# Substitutions in a nanobody against glutathione-dependent peroxiredoxin

The target is a glutathione-dependent peroxiredoxin from Alphaproteobacteria.

Target sequence: MKYTVGDEFPDVTFNWMDDNFEVQKADSRELFNNKKIILIGMPGAFSPTCSMMHLPSFIKSVKEFERLKIDEIFCVLVNDVYVAKVWGETTGANKAGIRIITDPLSILAETLDFEFTVKGTGLLRRLQRFTAVINNKKIEKLYFEKERGVCDMTSAQTVLKDLA

Starting nanobody, numbered sequentially along the chain: QVQLQESGGGLVQPGGSLRLSCAASGSNSGLFIVGWYRQVPGKERELVATIMLLGVKVFADSARGRFTISRGNAKNTVYLQMNNLKPEDTAVYYCWSLGPWSGGKKTWGQGTQVTVSS

In silico complex, binder last:
Amino acid sequence: MKYTVGDEFPDVTFNWMDDNFEVQKADSRELFNNKKIILIGMPGAFSPTCSMMHLPSFIKSVKEFERLKIDEIFCVLVNDVYVAKVWGETTGANKAGIRIITDPLSILAETLDFEFTVKGTGLLRRLQRFTAVINNKKIEKLYFEKERGVCDMTSAQTVLKDLA
Amino acid sequence: QVQLQESGGGLVQPGGSLRLSCAASGSNSGLFIVGWYRQVPGKERELVATIMLLGVKVFADSARGRFTISRGNAKNTVYLQMNNLKPEDTAVYYCWSLGPWSGGKKTWGQGTQVTVSS
Repeated sequence: MKYTVGDEFPDVTFNWMDDNFEVQKADSRELFNNKKIILIGMPGAFSPTCSMMHLPSFIKSVKEFERLKIDEIFCVLVNDVYVAKVWGETTGANKAGIRIITDPLSILAETLDFEFTVKGTGLLRRLQRFTAVINNKKIEKLYFEKERGVCDMTSAQTVLKDLA
Repeated sequence: QVQLQESGGGLVQPGGSLRLSCAASGSNSGLFIVGWYRQVPGKERELVATIMLLGVKVFADSARGRFTISRGNAKNTVYLQMNNLKPEDTAVYYCWSLGPWSGGKKTWGQGTQVTVSS
């Protein structure tokens, strides 16, 4: 990871499909400005750890984070907007108010130096798992795992303990 | 380019039912994401129901529990079954589709009128 606590989060453009099925585009500067947010990054939609552990832990905890004055929770991955939209609906993230945004050119993954590829399974230019608390574009807390396929330090439970 | 044709609208009493159909035609007539909007004159279009590939469905709160959306036996048709209709359901209902190659732009049908009144 090229970035650490105290750094300003890099300027990166995201795409997503909104609740009206319209494709939207915005920079991290616009999305995170004057807000305290959580950004969860992960290898991709429909993968086991992302679908069963990381994202669900935040879905279950949305109200707790709201009480802790988190303005919004974003989930970022490198899939296209169509894959992300379907995944957000099937996991319940969209209904919970978690905005799934995409980095389809792997620009954020490259900028963070947190990219990986596994050619044998077709996982190309994927974002490694992290959770960040970002306040007005400044990184206040940063969590990542020792190994791929693990969700422990990045889970909502870990973040809730630190914020409580 | 997909062309969409709605049918099944009409006049119905409160508590009644209607089934709207959306038929796609054209060489690229496979339906990826398909939905229904409705428009009351002077208001913006309101999303009613959407069906995605593999049967994932999304409903507006006003439609949940009363409306269902399904794909027909013909692979290019989508149905909106509307039950327990209320006067506030009166609108022009538009079918729309969204394909992965459209750059995010929806294709719209011409609309079908639904009127719920005694």

All structures and binding effects described here are computed predictions rather than measurements.

## Step 1: I33G, W96P and L98Q

With I33G, W96P and L98Q in place, predicted binding falls sharply. In the starting design, Ile33 of CDR1 and Trp96 of CDR3 rest against the target's Phe21, while Leu98 of CDR3 meets target Met17. The variant has no reliable docked structure. Stripping so much hydrophobic surface from this strand region is a plausible cause, though the three effects cannot be separated.

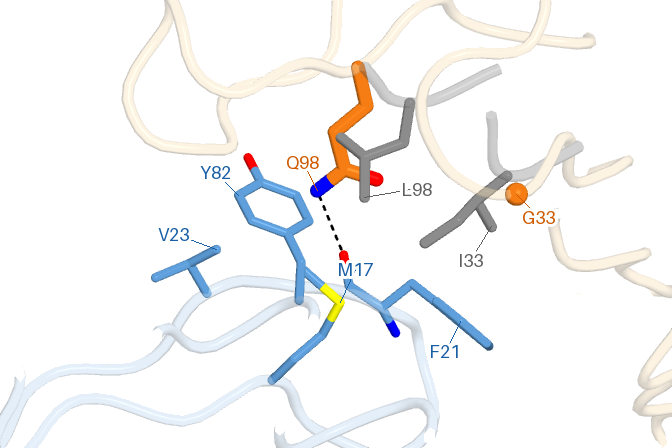
L98Q and I33G near target Met17, Phe21, Val23 and Tyr82, with old side chains gray, new ones orange and target residues blue. Throughout, dashed lines are the polar contacts of just the one model drawn; the text counts only contacts that most of the models share.

## Step 2: L98K and K106I

The L98K, K106I mutant shows greatly diminished predicted binding. In the starting design, Lys106 of CDR3 lies against target Phe21, hydrogen-bonds to the backbone of Asn20 and Phe21, and forms a salt bridge with Glu22. An isoleucine side chain can make none of these polar interactions, and Lys98 brings a charge where leucine met target Met17. Either could explain why no dependable complex emerges.

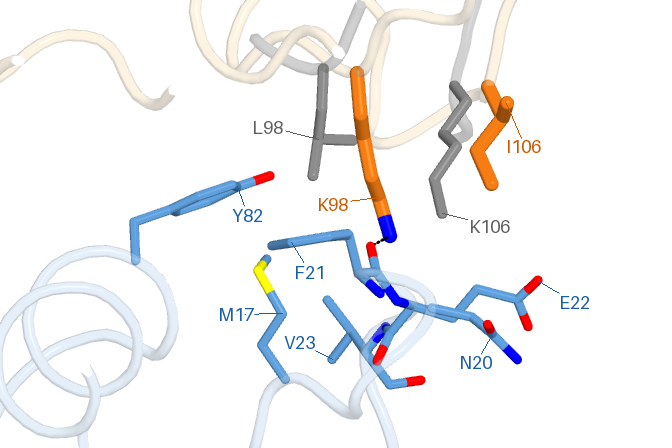
L98K and K106I beside target Met17, Asn20, Phe21, Glu22 and Tyr82.

## Step 3: T50A

Relative to the starting design, T50A makes the predicted interaction stronger. This CDR2 position touches target Phe21 both before and after. With alanine there, the binder's Val58 also reaches Phe21, although its Pro100 loses contact with target Tyr82. The smaller, nonpolar side chain probably lets the aromatic ring settle more comfortably. T50A is carried forward in the working design.

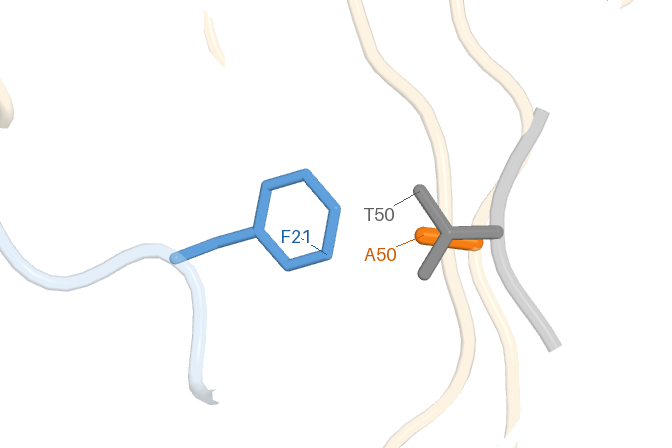
T50A next to target Phe21.

## Step 4: A50N and V58L

If A50N and V58L are made, the nanobody is expected to bind far worse. Both CDR2 positions contact target Phe21 in the working design, and Val58 also touches target Glu89. The variant cannot be placed with confidence. Both replacements are larger and asparagine is polar, so crowding around the ring is a reasonable inference.

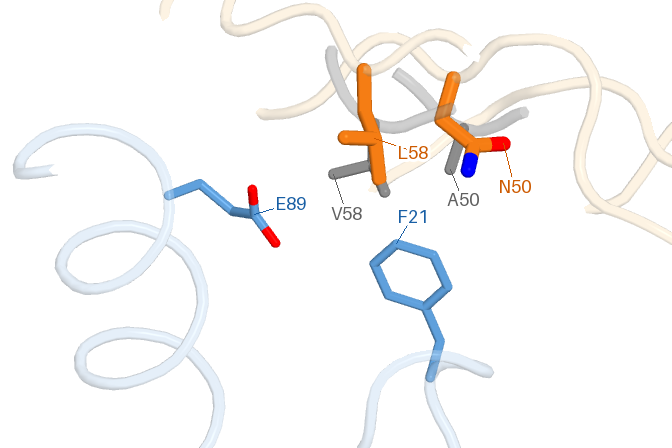
V58L and A50N near target Phe21 and Glu89.

## Step 5: F32Y

For F32Y, the prediction is binding about unchanged from the working design. Phe32 of CDR1 leans on Tyr82, in a target helix, whereas Tyr32 makes no lasting contact. Meanwhile, the binder's Pro100 returns to Tyr82, so the loss and gain may offset each other. Phe32 is retained.

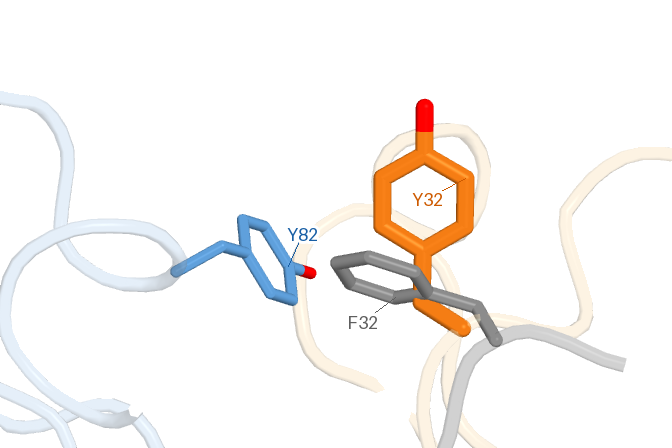
F32Y beside target Tyr82.

## Step 6: G104V

The G104V variant's predicted engagement with the target fades. Gly104 of CDR3 only grazes target Val23 and Tyr82, while valine makes proper contact with Val23. The contacts do not explain the decline. A β-branched residue may restrict a loop conformation that glycine allows, and Gly104 stays.

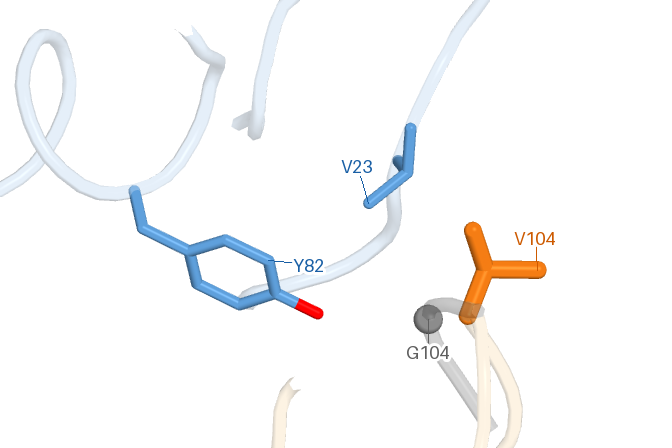
G104V near target Val23 and Tyr82.

## Step 7: A50S, G99K and S102G

With A50S, G99K and S102G in place, predicted binding drops steeply. In the working design, Ala50 touches target Phe21, while in CDR3 Gly99 hydrogen-bonds through its backbone to target Tyr82 and Ser102 brushes the same residue. No trustworthy arrangement is found for the variant. A hydroxyl against the ring, a long charged side chain at position 99 or a looser loop could each contribute.

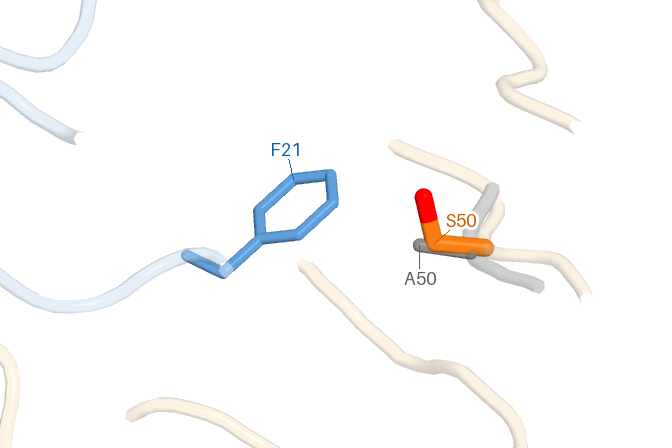
A50S next to target Phe21.

## Step 8: F32M and M52I

The F32M, M52I mutant has diminished predicted binding. Met52 of CDR2 spans two parts of the target, touching Phe21 in a strand and Val86 and Glu89 in a helix. Shorter, branched isoleucine may not cover that distance, and Met32 gives up the ring that met target Tyr82. The variant's placement is too uncertain to test either idea.

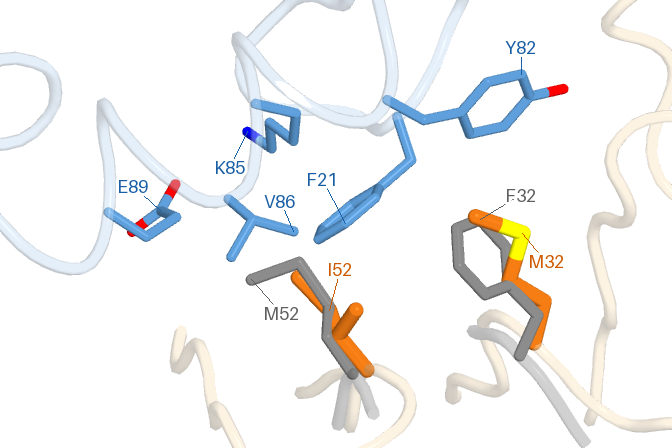
M52I and F32M near target Phe21, Tyr82, Val86 and Glu89.

## Step 9: F32N, S102I and G104N

Relative to the working design, F32N, S102I and G104N make the predicted interaction much weaker. All three positions border target Tyr82, with Phe32 resting on it and the other two only skimming it. The model offers no convincing complex. Losing a hydrophobic ring while enlarging two CDR3 residues may disturb the fit around that tyrosine.

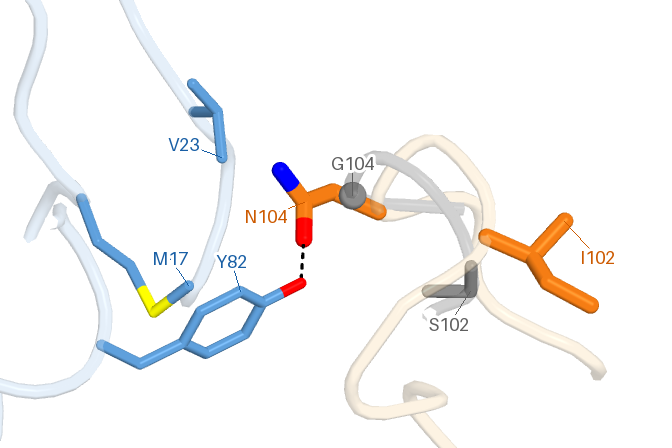
G104N and S102I near target Met17, Val23 and Tyr82.

## Step 10: L98F, G104Y and K106R

If L98F, G104Y and K106R are made, the nanobody is predicted to bind worse. Phe98 keeps target Met17 and adds Tyr82, and Tyr104 lies against target Val23, Val81 and Tyr82. Arg106 preserves the Phe21 contact and Glu22 salt bridge, but its hydrogen bond to the target backbone moves from Phe21 to Asn20. These contacts give no clear reason for the loss, and they show that touching more of the target need not improve a design.

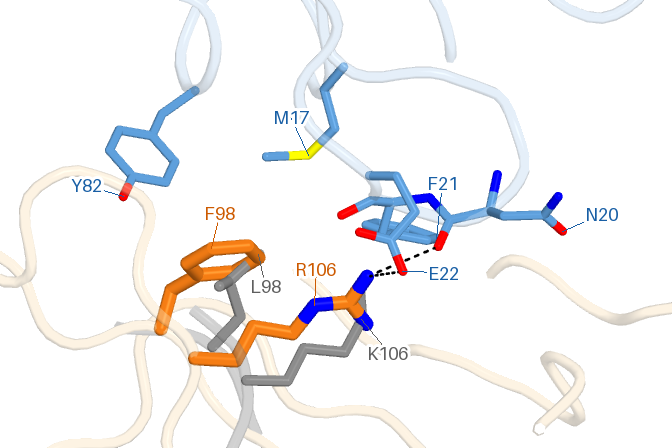
K106R and L98F beside target Met17, Asn20, Phe21, Glu22 and Tyr82.

## Step 11: W96I and S102F

For W96I with S102F, the prediction is binding greatly weakened from the working design. Isoleucine lacks the broad aromatic face that Trp96 presents to target Phe21, and Phe102 adds bulk where serine scarcely met target Tyr82. Either change might account for the absence of a credible bound structure.

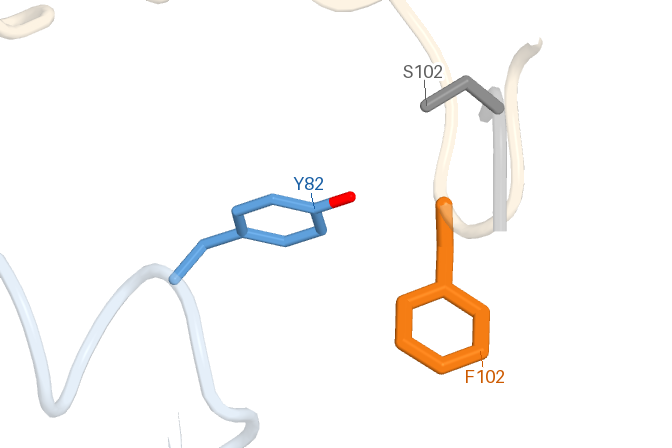
S102F near target Tyr82, with the variant laid onto the earlier design's pose.

## Step 12: A50T, V58Y and G99D

The A50T, V58Y, G99D variant's predicted engagement with the target fades markedly, and its position on the target is unresolved. Restoring Thr50 undoes an earlier gain, but the starting design docked with that residue, so the other substitutions probably contribute. Tyr58 may crowd the space by target Phe21 and Glu89, while Asp99 puts a charge at the residue whose backbone bonds to target Tyr82.

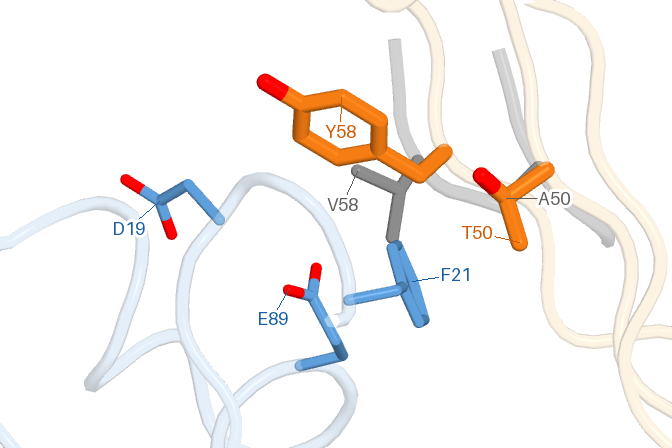
V58Y and A50T near target Asp19, Phe21 and Glu89.

## Step 13: G55N, G99S and G104H

With G55N, G99S and G104H in place, predicted binding rises. His104 turns a glancing contact into packing against target Val23 and Tyr82, plus a hydrogen bond to Tyr82. Ser99 keeps the backbone hydrogen bond to that tyrosine, and the binder's Pro100 regains contact with it. Position 55 in CDR2 has no steady partner before or after.

Histidine's compact, polar ring offers an attractive explanation, since valine and tyrosine at position 104 added packing without this hydrogen bond. However, G104H is not tested alone. All three substitutions join the working design.

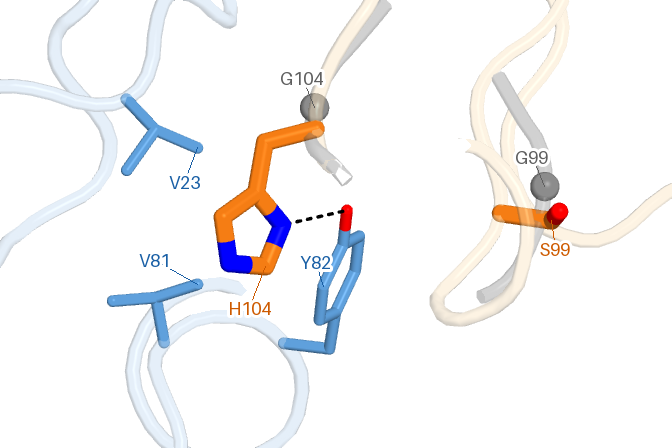
G104H and G99S beside target Val23, Val81 and Tyr82.

## Step 14: F32Y, I33M and V58K

The F32Y, I33M, V58K mutant roughly preserves predicted binding. Neither residue at position 32 makes a steady contact in this background. Ile33 by now touches target Met17, Phe21 and Tyr82, and methionine extends that reach to Lys85. Lys58 keeps the contact with target Phe21 and forms salt bridges with Asp19 and Glu89, but also approaches the positively charged Lys85. Attraction and repulsion may partly cancel, and the set is not adopted.

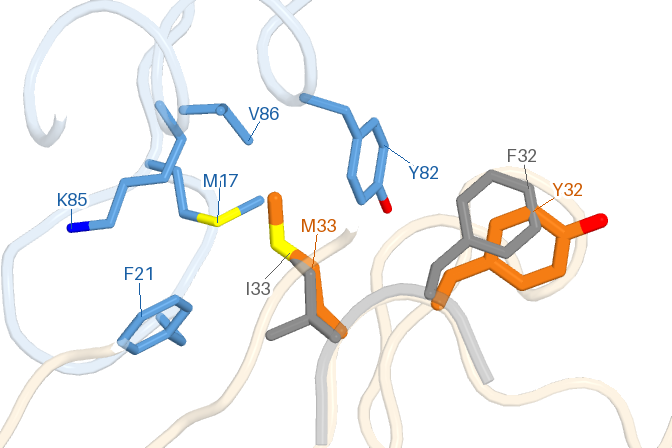
I33M and F32Y near target Met17, Phe21, Tyr82, Lys85 and Val86.

## Step 15: A50E and W96L

Relative to the working design, A50E and W96L make the predicted interaction far weaker. Both positions face target Phe21, and the variant yields no reliable docking. Glutamate would bring a charge against a hydrophobic ring, while leucine supplies less surface than tryptophan. The shared site suggests that the nonpolar surroundings of Phe21 are disrupted.

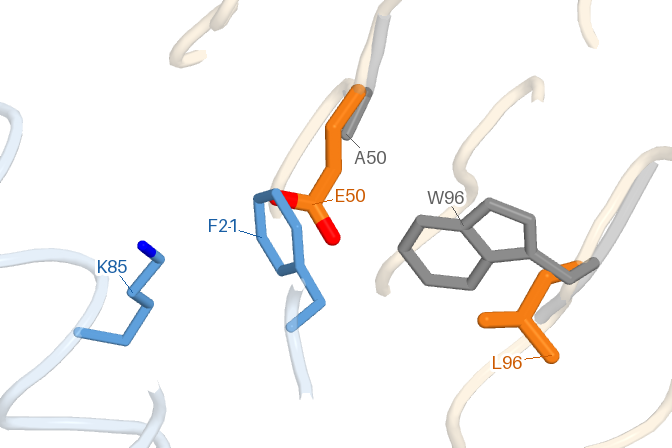
A50E and W96L near target Phe21 and Lys85, with the variant laid onto the earlier design's pose.

## Step 16: I33M and L53P

If I33M and L53P are made, the nanobody is expected to bind better. Met33 again keeps target Met17, Phe21 and Tyr82 while adding Lys85. In CDR2, Leu53 has no stable contact, whereas Pro53 lightly touches target Val86. Methionine's reach and a stiffer loop may both help, but I33M also appeared in the neutral step 14, so it cannot take sole credit. Both substitutions are carried forward.

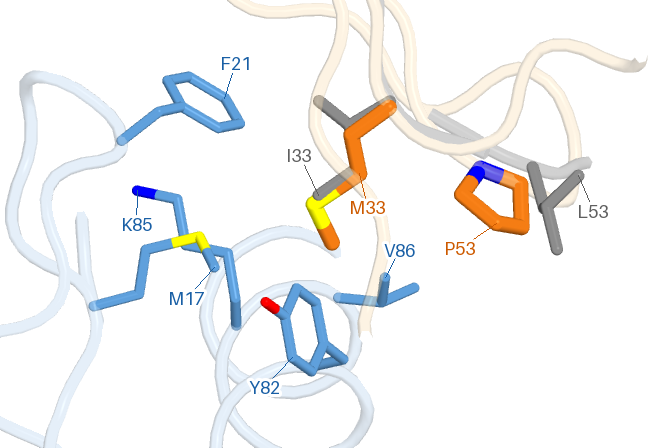
I33M and L53P near target Met17, Phe21, Tyr82, Lys85 and Val86.

## Step 17: F32D and L98H

For F32D with L98H, the prediction is binding much weakened from the working design. Phe32, back against target Tyr82 in that design, gives way to an aspartate with no steady contact. Leu98 touches both target Met17 and Tyr82, but histidine keeps only Tyr82. The binder's Ser99 also loses its backbone hydrogen bond to Tyr82, suggesting that polar replacements here unsettle the neighboring loop as well.

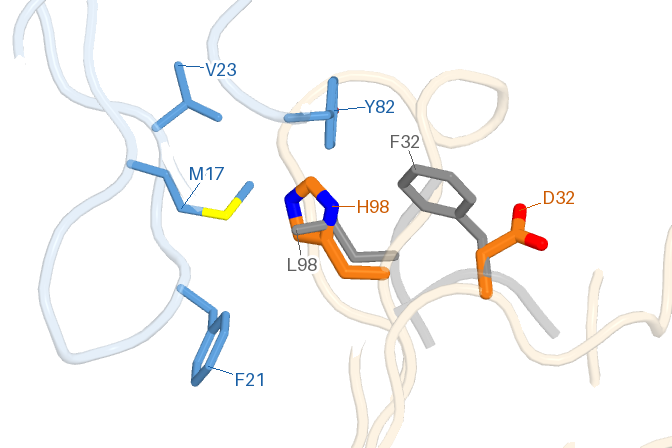
L98H and F32D near target Met17, Phe21, Val23 and Tyr82.

## Step 18: M33I, V58K and H104G

The M33I, V58K, H104G variant's predicted engagement with the target declines. Ile33 retains only target Phe21, Gly104 gives up histidine's packing and hydrogen bond, and the binder's Leu98 slips off target Tyr82. Lys58 again pairs with target Asp19 and Glu89 while lying near Lys85. Those salt bridges apparently cannot make up for the thinner contact around Tyr82, so the working design stands.

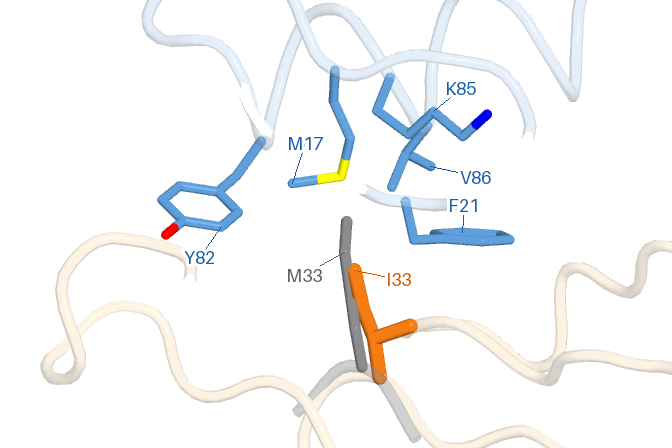
M33I near target Met17, Phe21, Tyr82, Lys85 and Val86.

## The resulting design

The best design overall comes from step 16 and carries I33M, T50A, L53P, G55N, G99S and G104H. It is predicted to bind far better than the starting nanobody, with moderate confidence in the modelled interface.

Final sequence: QVQLQESGGGLVQPGGSLRLSCAASGSNSGLFMVGWYRQVPGKERELVAAIMPLNVKVFADSARGRFTISRGNAKNTVYLQMNNLKPEDTAVYYCWSLSPWSGHKKTWGQGTQVTVSS

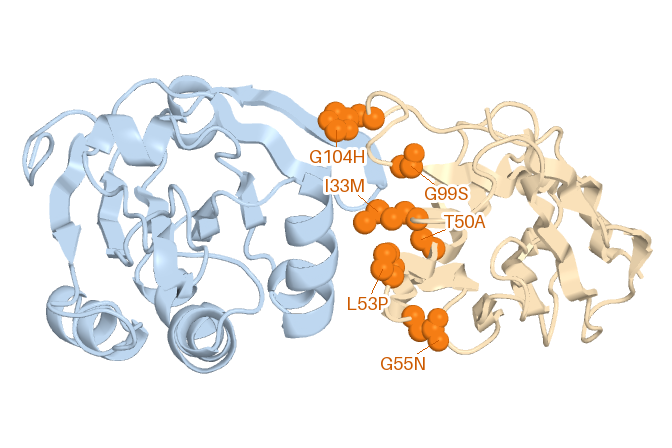
The whole final complex, with the target pale blue, the binder pale orange and side chains that differ from the start as orange spheres.

## What this target wants from a binder

The predictions favor a close, largely nonpolar enclosure for target Phe21, built from the binder's Met33, Leu47, Ala50, Met52, Val58 and Trp96. The clearest single preference is for small alanine over threonine at position 50. Flexible methionines at 33 and 52 link this site to the target's helical surface, where the binder's Val56 also meets Glu89 and Thr90.

Around target Tyr82, the favored arrangement combines packing with hydrogen bonds. The binder's Phe32, Met33, Leu98 and Pro100 supply nonpolar contact, a small residue at 99 bonds through its backbone, and His104 does both jobs. At the polar margin, the binder's Tyr37 and Lys106 bond to the target backbone at Asn20, and Lys106 also bonds to the Phe21 backbone and pairs with Glu22.

The predictions disfavor valine at binder position 104. With less certainty, because the substitutions came in groups, they also argue against polar or larger residues at 50, replacing Trp96, polar residues at 98, charges at 99 and bulky residues at 102. Extra contacts or salt bridges alone do not ensure better predicted binding, and the favored designs preserve the fit around both target Phe21 and Tyr82.